Target, an Rrf2 family protein from Lactobacillales: MGNDFIVIIHCLTYLSVHHDRRFSSQQLAHNACSNPVIVRKVMSLASSKGYVDVVNGVNGGYKIQVDPKDISLGDLFILVGEDKRLKKQYQSSLDEVCLVANNICSVFSDLQEEQIQNQVKFYQKQSILDIVKRLQKKSEK

Starting design, a 79-residue minibinder: SENLLRNSANVVMMYRDDIRSYRRQAAELRRTGGDPARLRQVEENLRMTQELFRELLAEFARLARGHPKYERIARELAQ

The two are predicted to dock like this:
Amino acid sequence: MGNDFIVIIHCLTYLSVHHDRRFSSQQLAHNACSNPVIVRKVMSLASSKGYVDVVNGVNGGYKIQVDPKDISLGDLFILVGEDKRLKKQYQSSLDEVCLVANNICSVFSDLQEEQIQNQVKFYQKQSILDIVKRLQKKSEK
Amino acid sequence: SENLLRNSANVVMMYRDDIRSYRRQAAELRRTGGDPARLRQVEENLRMTQELFRELLAEFARLARGHPKYERIARELAQ
């Protein structure tokens, strides 16, 4: 899982658990063990999809504005470009092995694309609400 | 959709304020001979924020077309 994908899930989960409160990028970065610049980046993407409300100024920050069941992890995967990050990583690895273009290298490329599409499908079945439920289950011990 | 425009403007303004803050922090660290590792981190945060600011401002300006209030805000933020 790439860093931006982890951070957007973490921030949206935290905001969903605390749905009545507004948090600054500094507060979210502390809770996500991340840099405030990265938090602002992923929260601007979340805002573009209407997931969060944004207020600037002294008491400003981010607040959830949709039901967490309506925030698909598959949509977040695409939103932060995790699919594009994986394509770049896999192509770099394939270029090291496939010095000459041939049919088997094309098969490897197809398999890598299929693997990315399977990750999209896997995450499309998951929502931020599902992450909240998993956290609740782990804390019940 | 006034809500989306308002949120986009607020995001761009937050980035502008961060750029100003990082510039002040870097200037102070240079002036006082502060920790070089901290200066490098502040300068990296500044560069990343400036790049994202340019992208977000361009997107906000596109969304603001046909809305005089937000077109003016976009022009002010571009200065």
């Amino acid at each position: 899982m790439g860093n931006d994908f982890i951070v957007i899930i973490h921030c949206l989960t935290y905001l969903s658990v605390h749905h009545d409160r507004r948090f600054s990028s500094q507060q979210l970065a502390h809770n996500a063990c991340s840099n405030p610049v990265i938090v602002r980046k992923v929260m601007s993407l979340a805002s573009s999809k209407g997931y969060v409300d944004v207020v600037n100024g002294v008491n400003g920050g981010y607040k959830i504005q949709v039901d967490p069941k309506d925030i698909s992890l598959g949509d977040l995967f695409i939103l932060v470009g995790e699919d594009k990050r994986l394509k770049k990583q896999y192509q770099s690895s394939l270029d090291e092995v496939c010095l000459v273009a041939n049919n088997i290298c094309s098969v490897f490329s197809d398999l890598q694309e299929e693997q990315i599409q399977n990750q999209v499908k896997f995450y499309q079945k998951q929502s931020i609400l599902d992450i909240v439920k998993r956290l609740q289950k782990k804390s019940e011990k | 959709s006034e809500n989306l425009l308002r949120n986009s403007a607020n995001v761009v303004m937050m980035y502008r304020d961060d750029i100003r803050s990082y510039r002040r922090q870097a200037a102070e660290l240079r002036r006082t001979g502060g920790d070089p590792a901290r200066l490098r981190q502040v300068e990296e945060n500044l560069r990343m924020t400036q790049e994202l600011f340019r992208e977000l401002l361009a997107e906000f300006a596109r969304l603001a077309r046909g809305h005089p209030k937000y077109e003016r805000i976009a022009r002010e933020l571009a200065q």

The target site spans a helical face (Pro36, Val37, Arg40, Lys41, Ser44, Leu45, Ser47, Ser48), strands (Val52 to Val55, Gly61, Tyr62) and loop residues (Asn35, Asn56, Gln65). All structures and binding changes here are computed, not measured in the lab. The starting design, which the prediction cannot place reliably on the target, serves as the first running best.

## Variant 1: Y22E, L52I

Once Y22E and L52I are made, the predicted interaction with the target is undermined. An acid replaces an aromatic ring in the binder's first helix, and a side chain in its second helix branches closer to the backbone. Neither design docks reliably, so contacts cannot explain the loss.

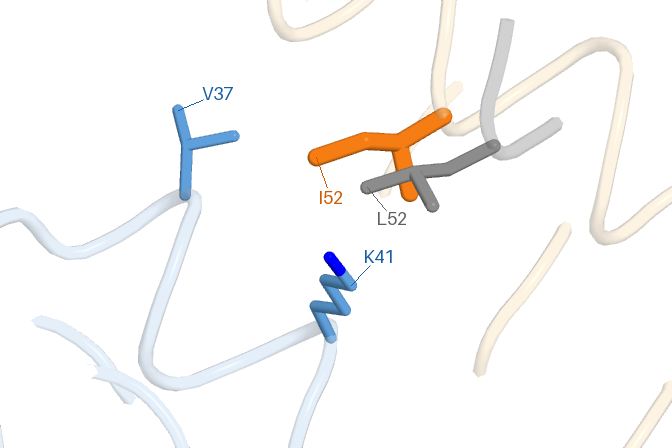
L52I near target Val37 and Lys41, with the old side chain gray, the new one orange and target residues blue. Throughout, dashed lines are the polar contacts of just the one model drawn; the description keeps to bonds found in a majority of the models.

## Variant 2: L52T

Variant L52T is predicted to be affinity-lowering. Threonine is smaller and more polar than leucine and less suited to a helix, but with the placement still uncertain, the cause remains open.

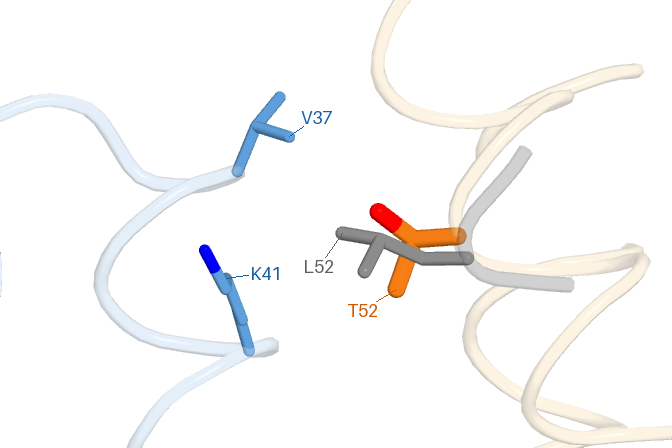
L52T near target Val37 and Lys41.

## Variant 3: N10F, D18N

If N10F and D18N are made, the binder is expected to bind worse. Its first helix gains an aromatic ring and loses a negative charge. No dependable binding mode emerges to separate their effects.

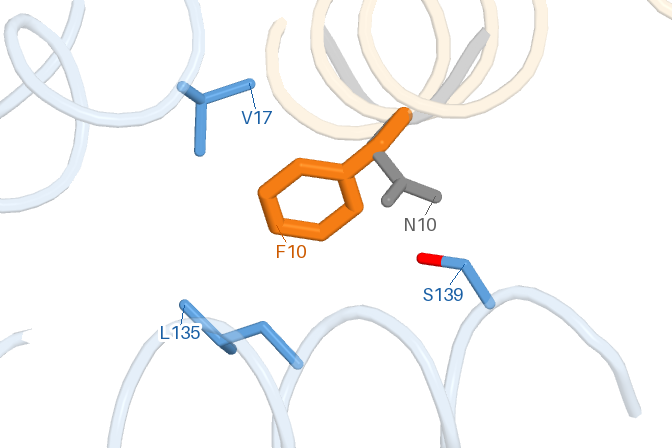
N10F near target Val17, Leu135 and Ser139, with the old binder overlaid on the new pose.

## Variant 4: N7Y

With N7Y, binding is expected to decrease relative to the running best. A bulky phenol replaces a compact amide in the first helix, and the binder still finds no definite position.

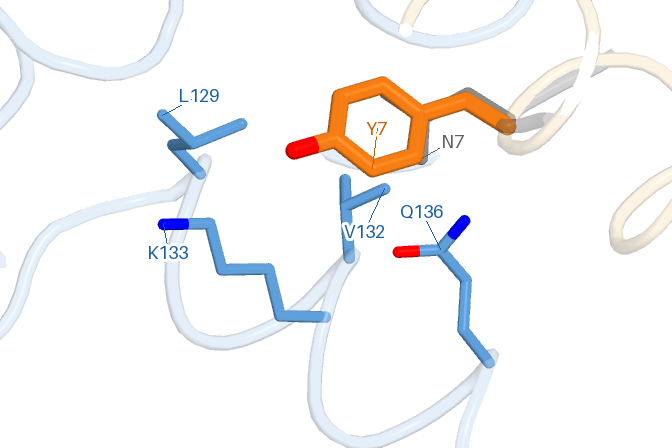
N7Y near target Leu129, Val132, Lys133 and Gln136, with the old binder overlaid on the new pose.

## Variant 5: T49S, L52I

Once T49S and L52I are made, the modelled interaction weakens. Both are conservative swaps in the second helix, removing a methyl group and moving a branch. The docking remains too uncertain to show why they hurt.

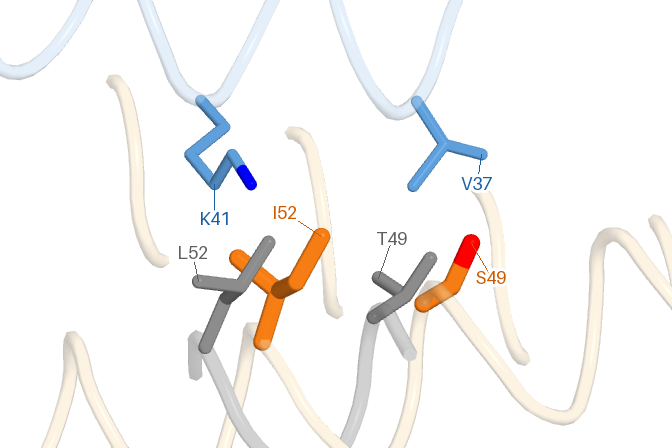
L52I and T49S near target Val37 and Lys41.

## Variant 6: N7H, N10L, V11A

The variant combining N7H, N10L and V11A is computed to be affinity-lowering. The first helix trades its amides at positions 7 and 10 for an imidazole and a hydrocarbon, while position 11 shrinks. There are no trustworthy contacts to compare.

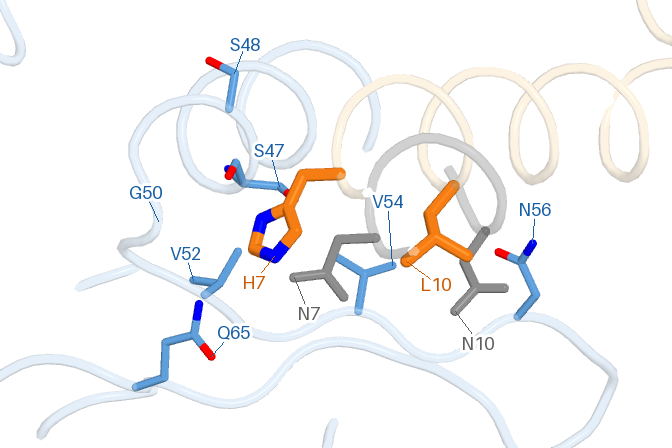
N7H and N10L near target Ser47, Ser48, Val52, Val54, Asn56 and Gln65.

## Variant 7: N7Y, M48F, L56S

If N7Y, M48F and L56S are made, the binder is predicted to bind worse. Each helix gains a ring, and binder position 56 becomes small and polar, without settling the pose. N7Y is unfavorable alone, so it may contribute here.

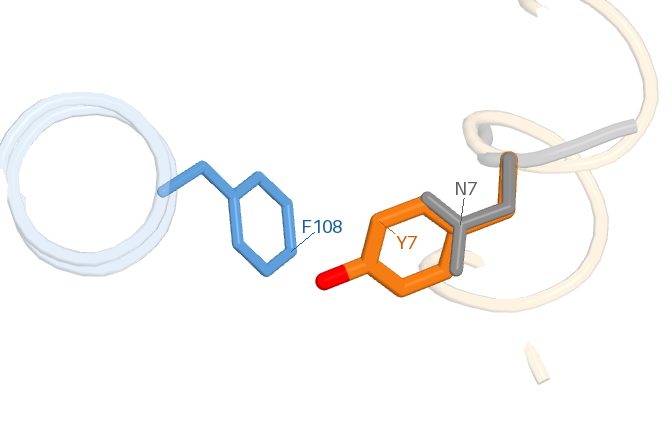
N7Y near target Phe108, with the old binder overlaid on the new pose.

## Variant 8: N45L, M48F

With N45L and M48F, predicted binding falls below the running best. The second helix becomes more hydrophobic, yet this secures no clear placement, and neither swap can be singled out.

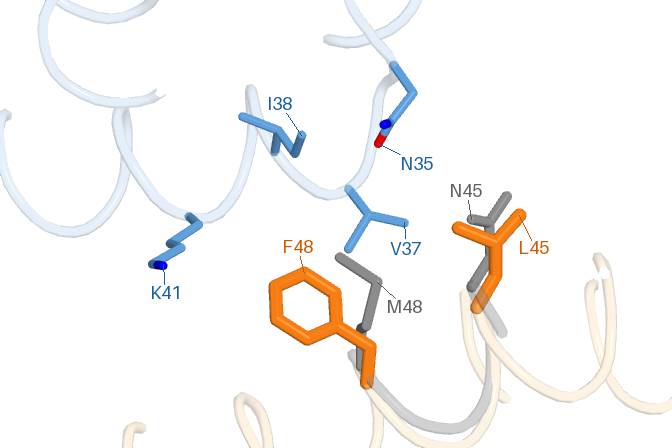
M48F and N45L near target Asn35, Val37, Ile38 and Lys41.

## Variant 9: V11D

Once V11D is made, the predicted interaction is strengthened. The binder now adopts a credible pose, with Asp11 in its first helix resting against target Ser44 and hydrogen-bonding to it. Valine's side chain cannot form such a bond, and an acid plausibly suits a face bearing target Arg40 and Lys41. This variant becomes the running best.

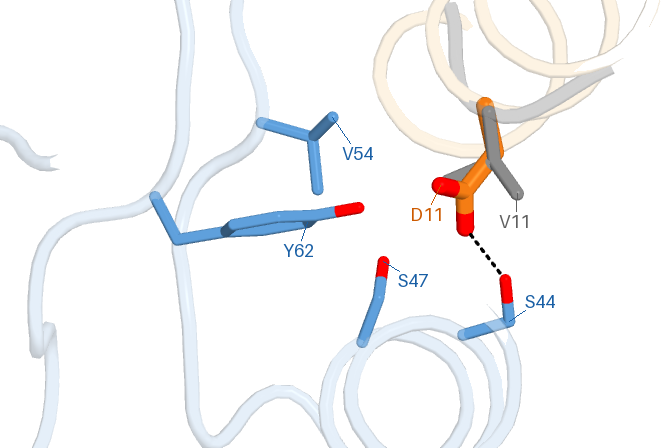
V11D near target Ser44, Ser47, Val54 and Tyr62.

## Variant 10: N3Q, M13R, L56W

The variant combining N3Q, M13R and L56W is predicted to be strongly affinity-lowering. The original side chains only graze the target: binder Asn3 at target Asp53 and Gln65, binder Met13 at target Asn56, and binder Leu56 at target Ser44. With all three enlarged and a positive charge added, the reliable pose disappears. This variant alone cannot show which swap is responsible.

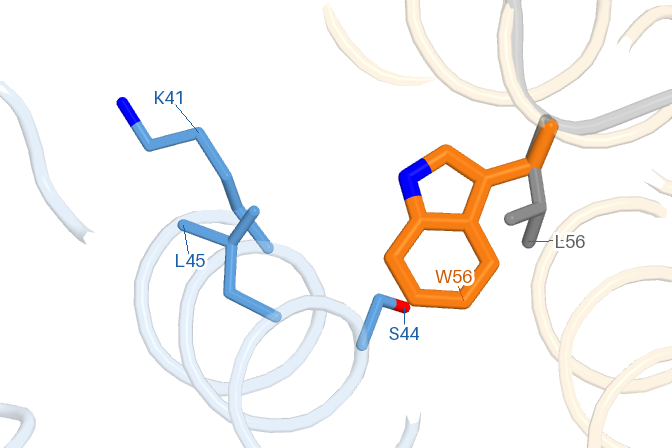
L56W near target Lys41, Ser44 and Leu45, with the variant overlaid on the earlier pose.

## Variant 11: D17V, N45I

If D17V and N45I are made, the binder is expected to bind much worse. In the running best, binder Asp17 brushes target Asn56, while binder Asn45 hydrogen-bonds to target Asn35 and lies against Val37. The variant no longer docks convincingly. Isoleucine cannot supply that hydrogen bond, a plausible cause, though valine may also unsettle the first helix.

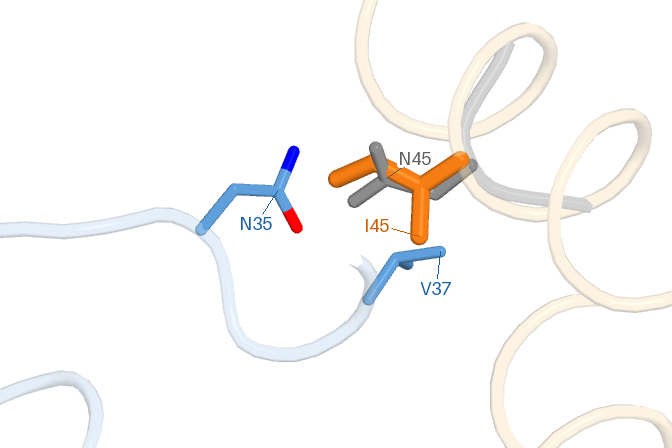
N45I near target Asn35 and Val37, with the variant overlaid on the earlier pose.

## Variant 12: N3Q, L56W

With N3Q and L56W, binding is expected to increase greatly. The longer binder Gln3 reaches target Gln65 with a hydrogen bond. Binder Trp56 spreads across target Ser44, Leu45 and Ser48, where leucine made only glancing contact, suggesting that these modest side chains leave room for a broad ring.

Elsewhere, binder Asp11 moves its hydrogen bond from target Ser44 to Ser47 and meets Val54. Binder Tyr15 settles against target Ser44, and binder Met14 leaves target Gly61. The pair shares the credit and is carried forward. Variant 10 differs only by M13R, which identifies that arginine as the liability there.

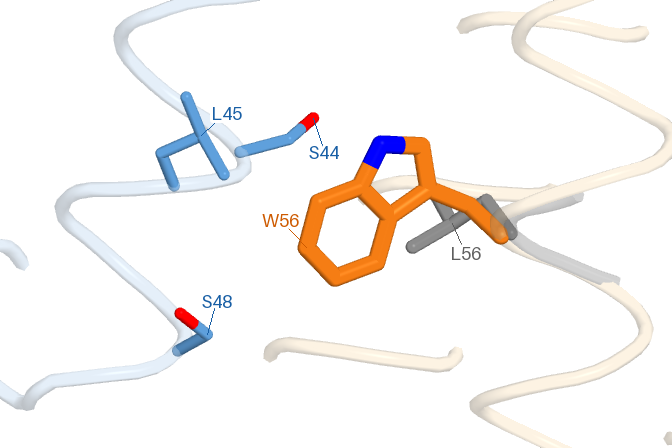
L56W near target Ser44, Leu45 and Ser48.

## Variant 13: D11K

Once D11K is made, the modelled interaction is severely undermined. Binder Lys11 still touches target Ser44 and bonds to its backbone, but gives up aspartate's hydrogen bond to target Ser47 and contact with Val54. Binder Tyr15 also loses its packing against target Ser44. A long, positive side chain seems a poor fit where a short acid nestles near the serines.

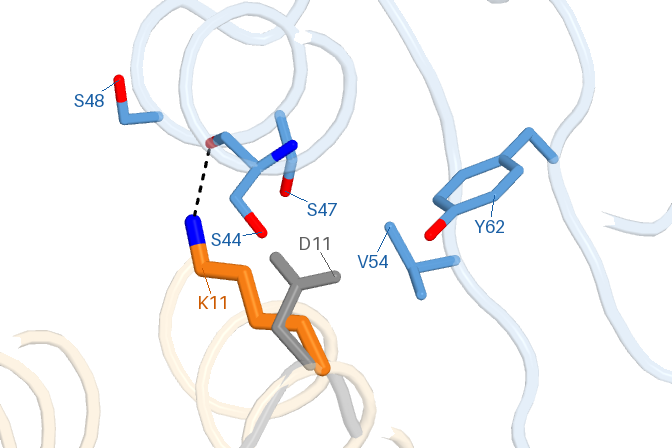
D11K near target Ser44, Ser47, Ser48, Val54 and Tyr62.

## Variant 14: Q41R, M48L

The variant combining Q41R and M48L is computed to be affinity-lowering. Binder Gln41 skims target Asn35, whereas arginine finds no lasting partner. Binder Met48 presses against target Val37, which leucine scarcely reaches. Methionine's longer, flexible chain may cover this hydrophobic spot better, although the added charge could also matter.

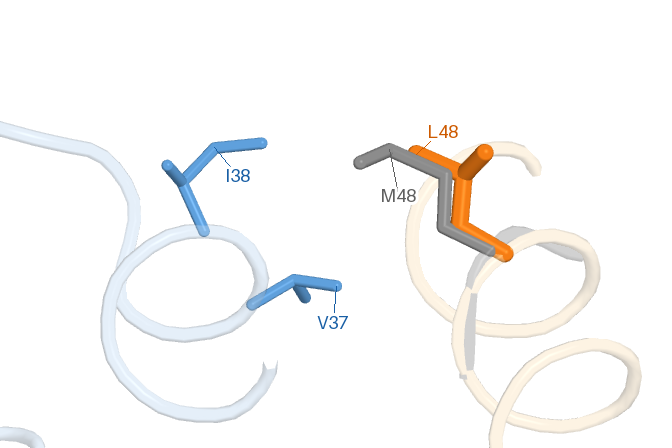
M48L near target Val37 and Ile38.

## Variant 15: Y22M, N45T, W56F

If Y22M, N45T and W56F are made, the binder is predicted to bind far worse. Binder Met22 loses tyrosine's contact with target Val37. Binder Thr45 hardly reaches that valine and lacks the hydrogen bond to target Asn35. Binder Phe56 keeps target Ser44 and Leu45 but misses Ser48.

Binder Met14 and Met48 also lose their packing against target Arg40 and Val37, respectively. The smaller side chains probably loosen the interface together, especially around target Val37.

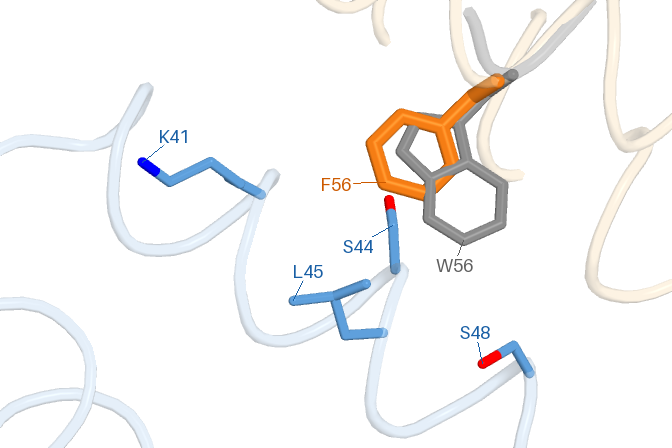
W56F near target Lys41, Ser44, Leu45 and Ser48.

## Variant 16: Y15W, D17Q, E59Y

With Y15W, D17Q and E59Y, binding is expected to increase. Binder Tyr15 lies against target Arg40 and Ser44, hydrogen-bonding to the former's backbone and to the latter. Trp15 gives up the backbone bond but keeps a bond to target Ser44, and its larger ring covers Val37, Arg40 and Lys41. The long stems of arginine and lysine make good surfaces for an aromatic ring.

Binder Gln17 drops aspartate's faint contact with target Asn56. Binder Tyr59 reaches target Ser48, where glutamate had no steady partner, and binder Leu4 joins it. Binder Asp11 leaves target Ser47 and Val54 to bond with Ser44 again. Wider aromatic coverage may explain the gain, but no swap is isolated. All three enter the running best.

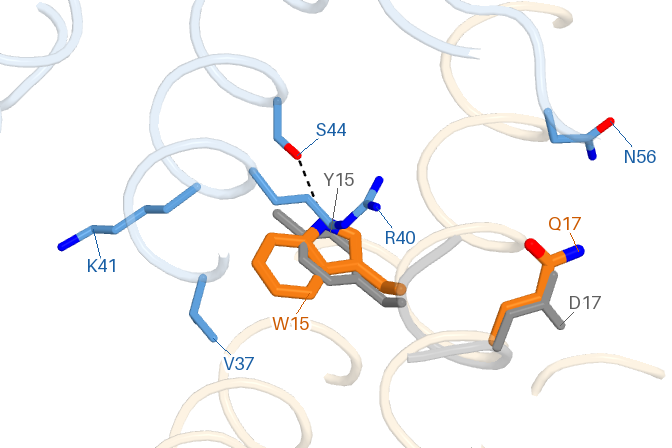
Y15W and D17Q near target Val37, Arg40, Lys41, Ser44 and Asn56.

## Variant 17: N10M, M14F, L52I

Once N10M, M14F and L52I are made, the predicted interaction is greatly weakened. Binder Met10 still touches target Val54 but loses asparagine's bond to its backbone and the contact with Asn56. Binder Phe14 retains target Arg40, Val54 and Asn56 but not Tyr62. Binder Ile52 meets target Lys41 as leucine does.

Binder Asn7 also loses target Asp53 and its own bond to the Val54 backbone, and binder Tyr59 leaves target Ser48. Losing the amide bonds to the target strand is a likely cause, though the swaps are not separated.

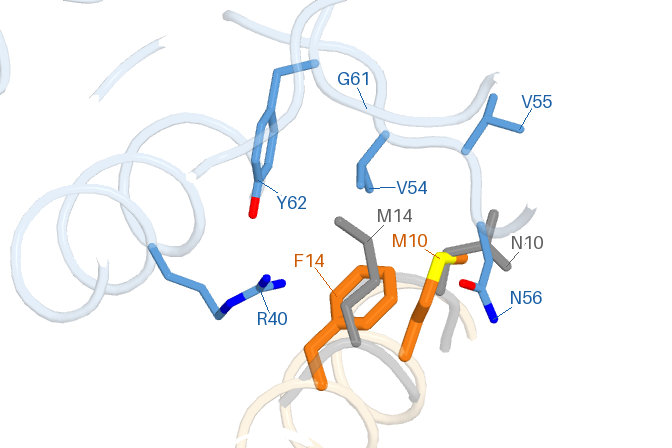
M14F and N10M near target Arg40, Val54, Val55, Asn56, Gly61 and Tyr62.

## Variant 18: M14N, Q50R

The variant combining M14N and Q50R is predicted to be roughly affinity-preserving. Binder Asn14 gives up methionine's packing against target Arg40, Val54 and Tyr62, but hydrogen-bonds to Asn56 and the Val55 backbone. Binder Asn10 gains contact with target Val55, and binder Met13 with target Asn56. Binder position 50 makes no lasting contact either way. Polar bonds appear to offset the lost packing, and the running best stays unchanged.

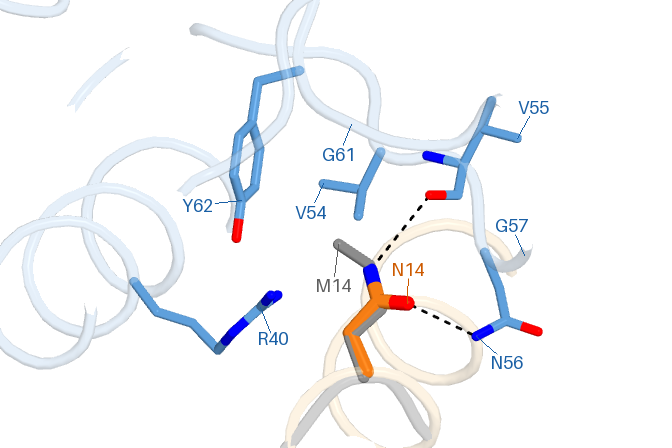
M14N near target Arg40, Val54, Val55, Asn56 and Tyr62.

## Variant 19: L52F

If L52F is made, the binder is expected to bind about equally well. Binder Phe52 keeps leucine's contact with target Lys41 and adds Val37. The extra contact brings no clear benefit, perhaps because other binder residues already cover that valine, so leucine stays.

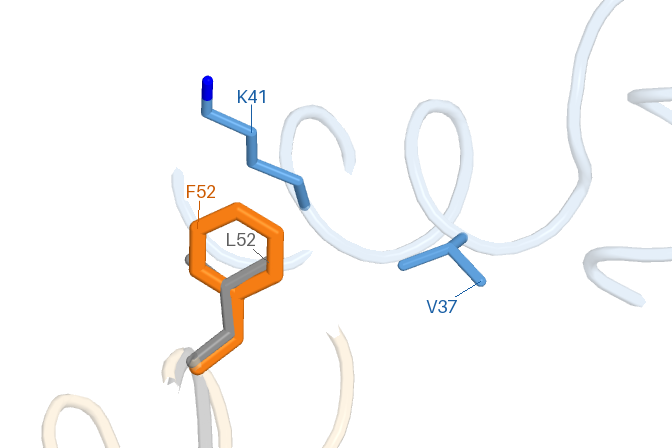
L52F near target Val37 and Lys41.

## The resulting design

The overall best is variant 16, carrying N3Q, V11D, Y15W, D17Q, L56W and E59Y. It has a confidently modelled interface and far better predicted binding than the start.

Its sequence: SEQLLRNSANDVMMWRQDIRSYRRQAAELRRTGGDPARLRQVEENLRMTQELFREWLAYFARLARGHPKYERIARELAQ

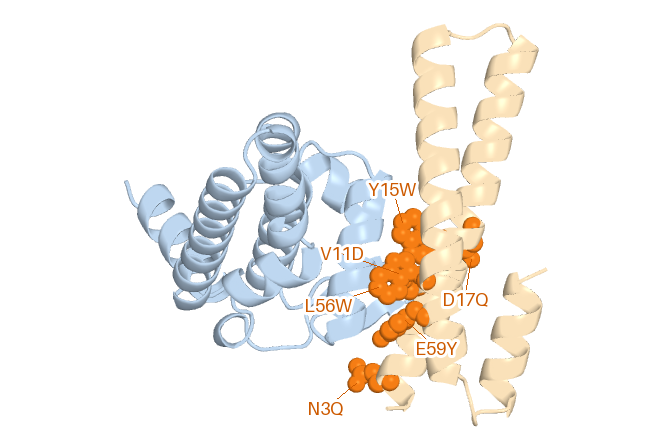
The whole complex, with the target pale blue, the binder pale orange and side chains that differ from the start as orange spheres.

## What the predictions favor

Along the target's strand and loops, the predictions favor amides: binder Asn7 and Asn10 bond to the target Val54 backbone, and binder Gln3 to target Gln65. Binder position 14 accepts methionine for packing or, apparently, asparagine for hydrogen bonding.

On the target's helix, they favor a short acid at binder position 11, beside target Ser44, the clearest gain from a single swap. Binder Asp18 adds a salt bridge to target Arg40. Large aromatics supply the coverage, although they were introduced in combinations: binder Trp15 over target Val37, Arg40 and Lys41, binder Trp56 over target Ser44, Leu45 and Ser48, and binder Tyr59 at target Ser48. Binder Tyr22, Asn45 and Met48 surround target Val37, with Asn45 also bonding to target Asn35. Leucine or phenylalanine serves at binder position 52, against target Lys41.

The clearest things to avoid are lysine at binder position 11 and arginine at 13. Evidence from combined swaps also argues against replacing binder Asn10 or Asn45 with hydrophobic residues, and against shrinking the side chains that cover target Val37 and Ser48.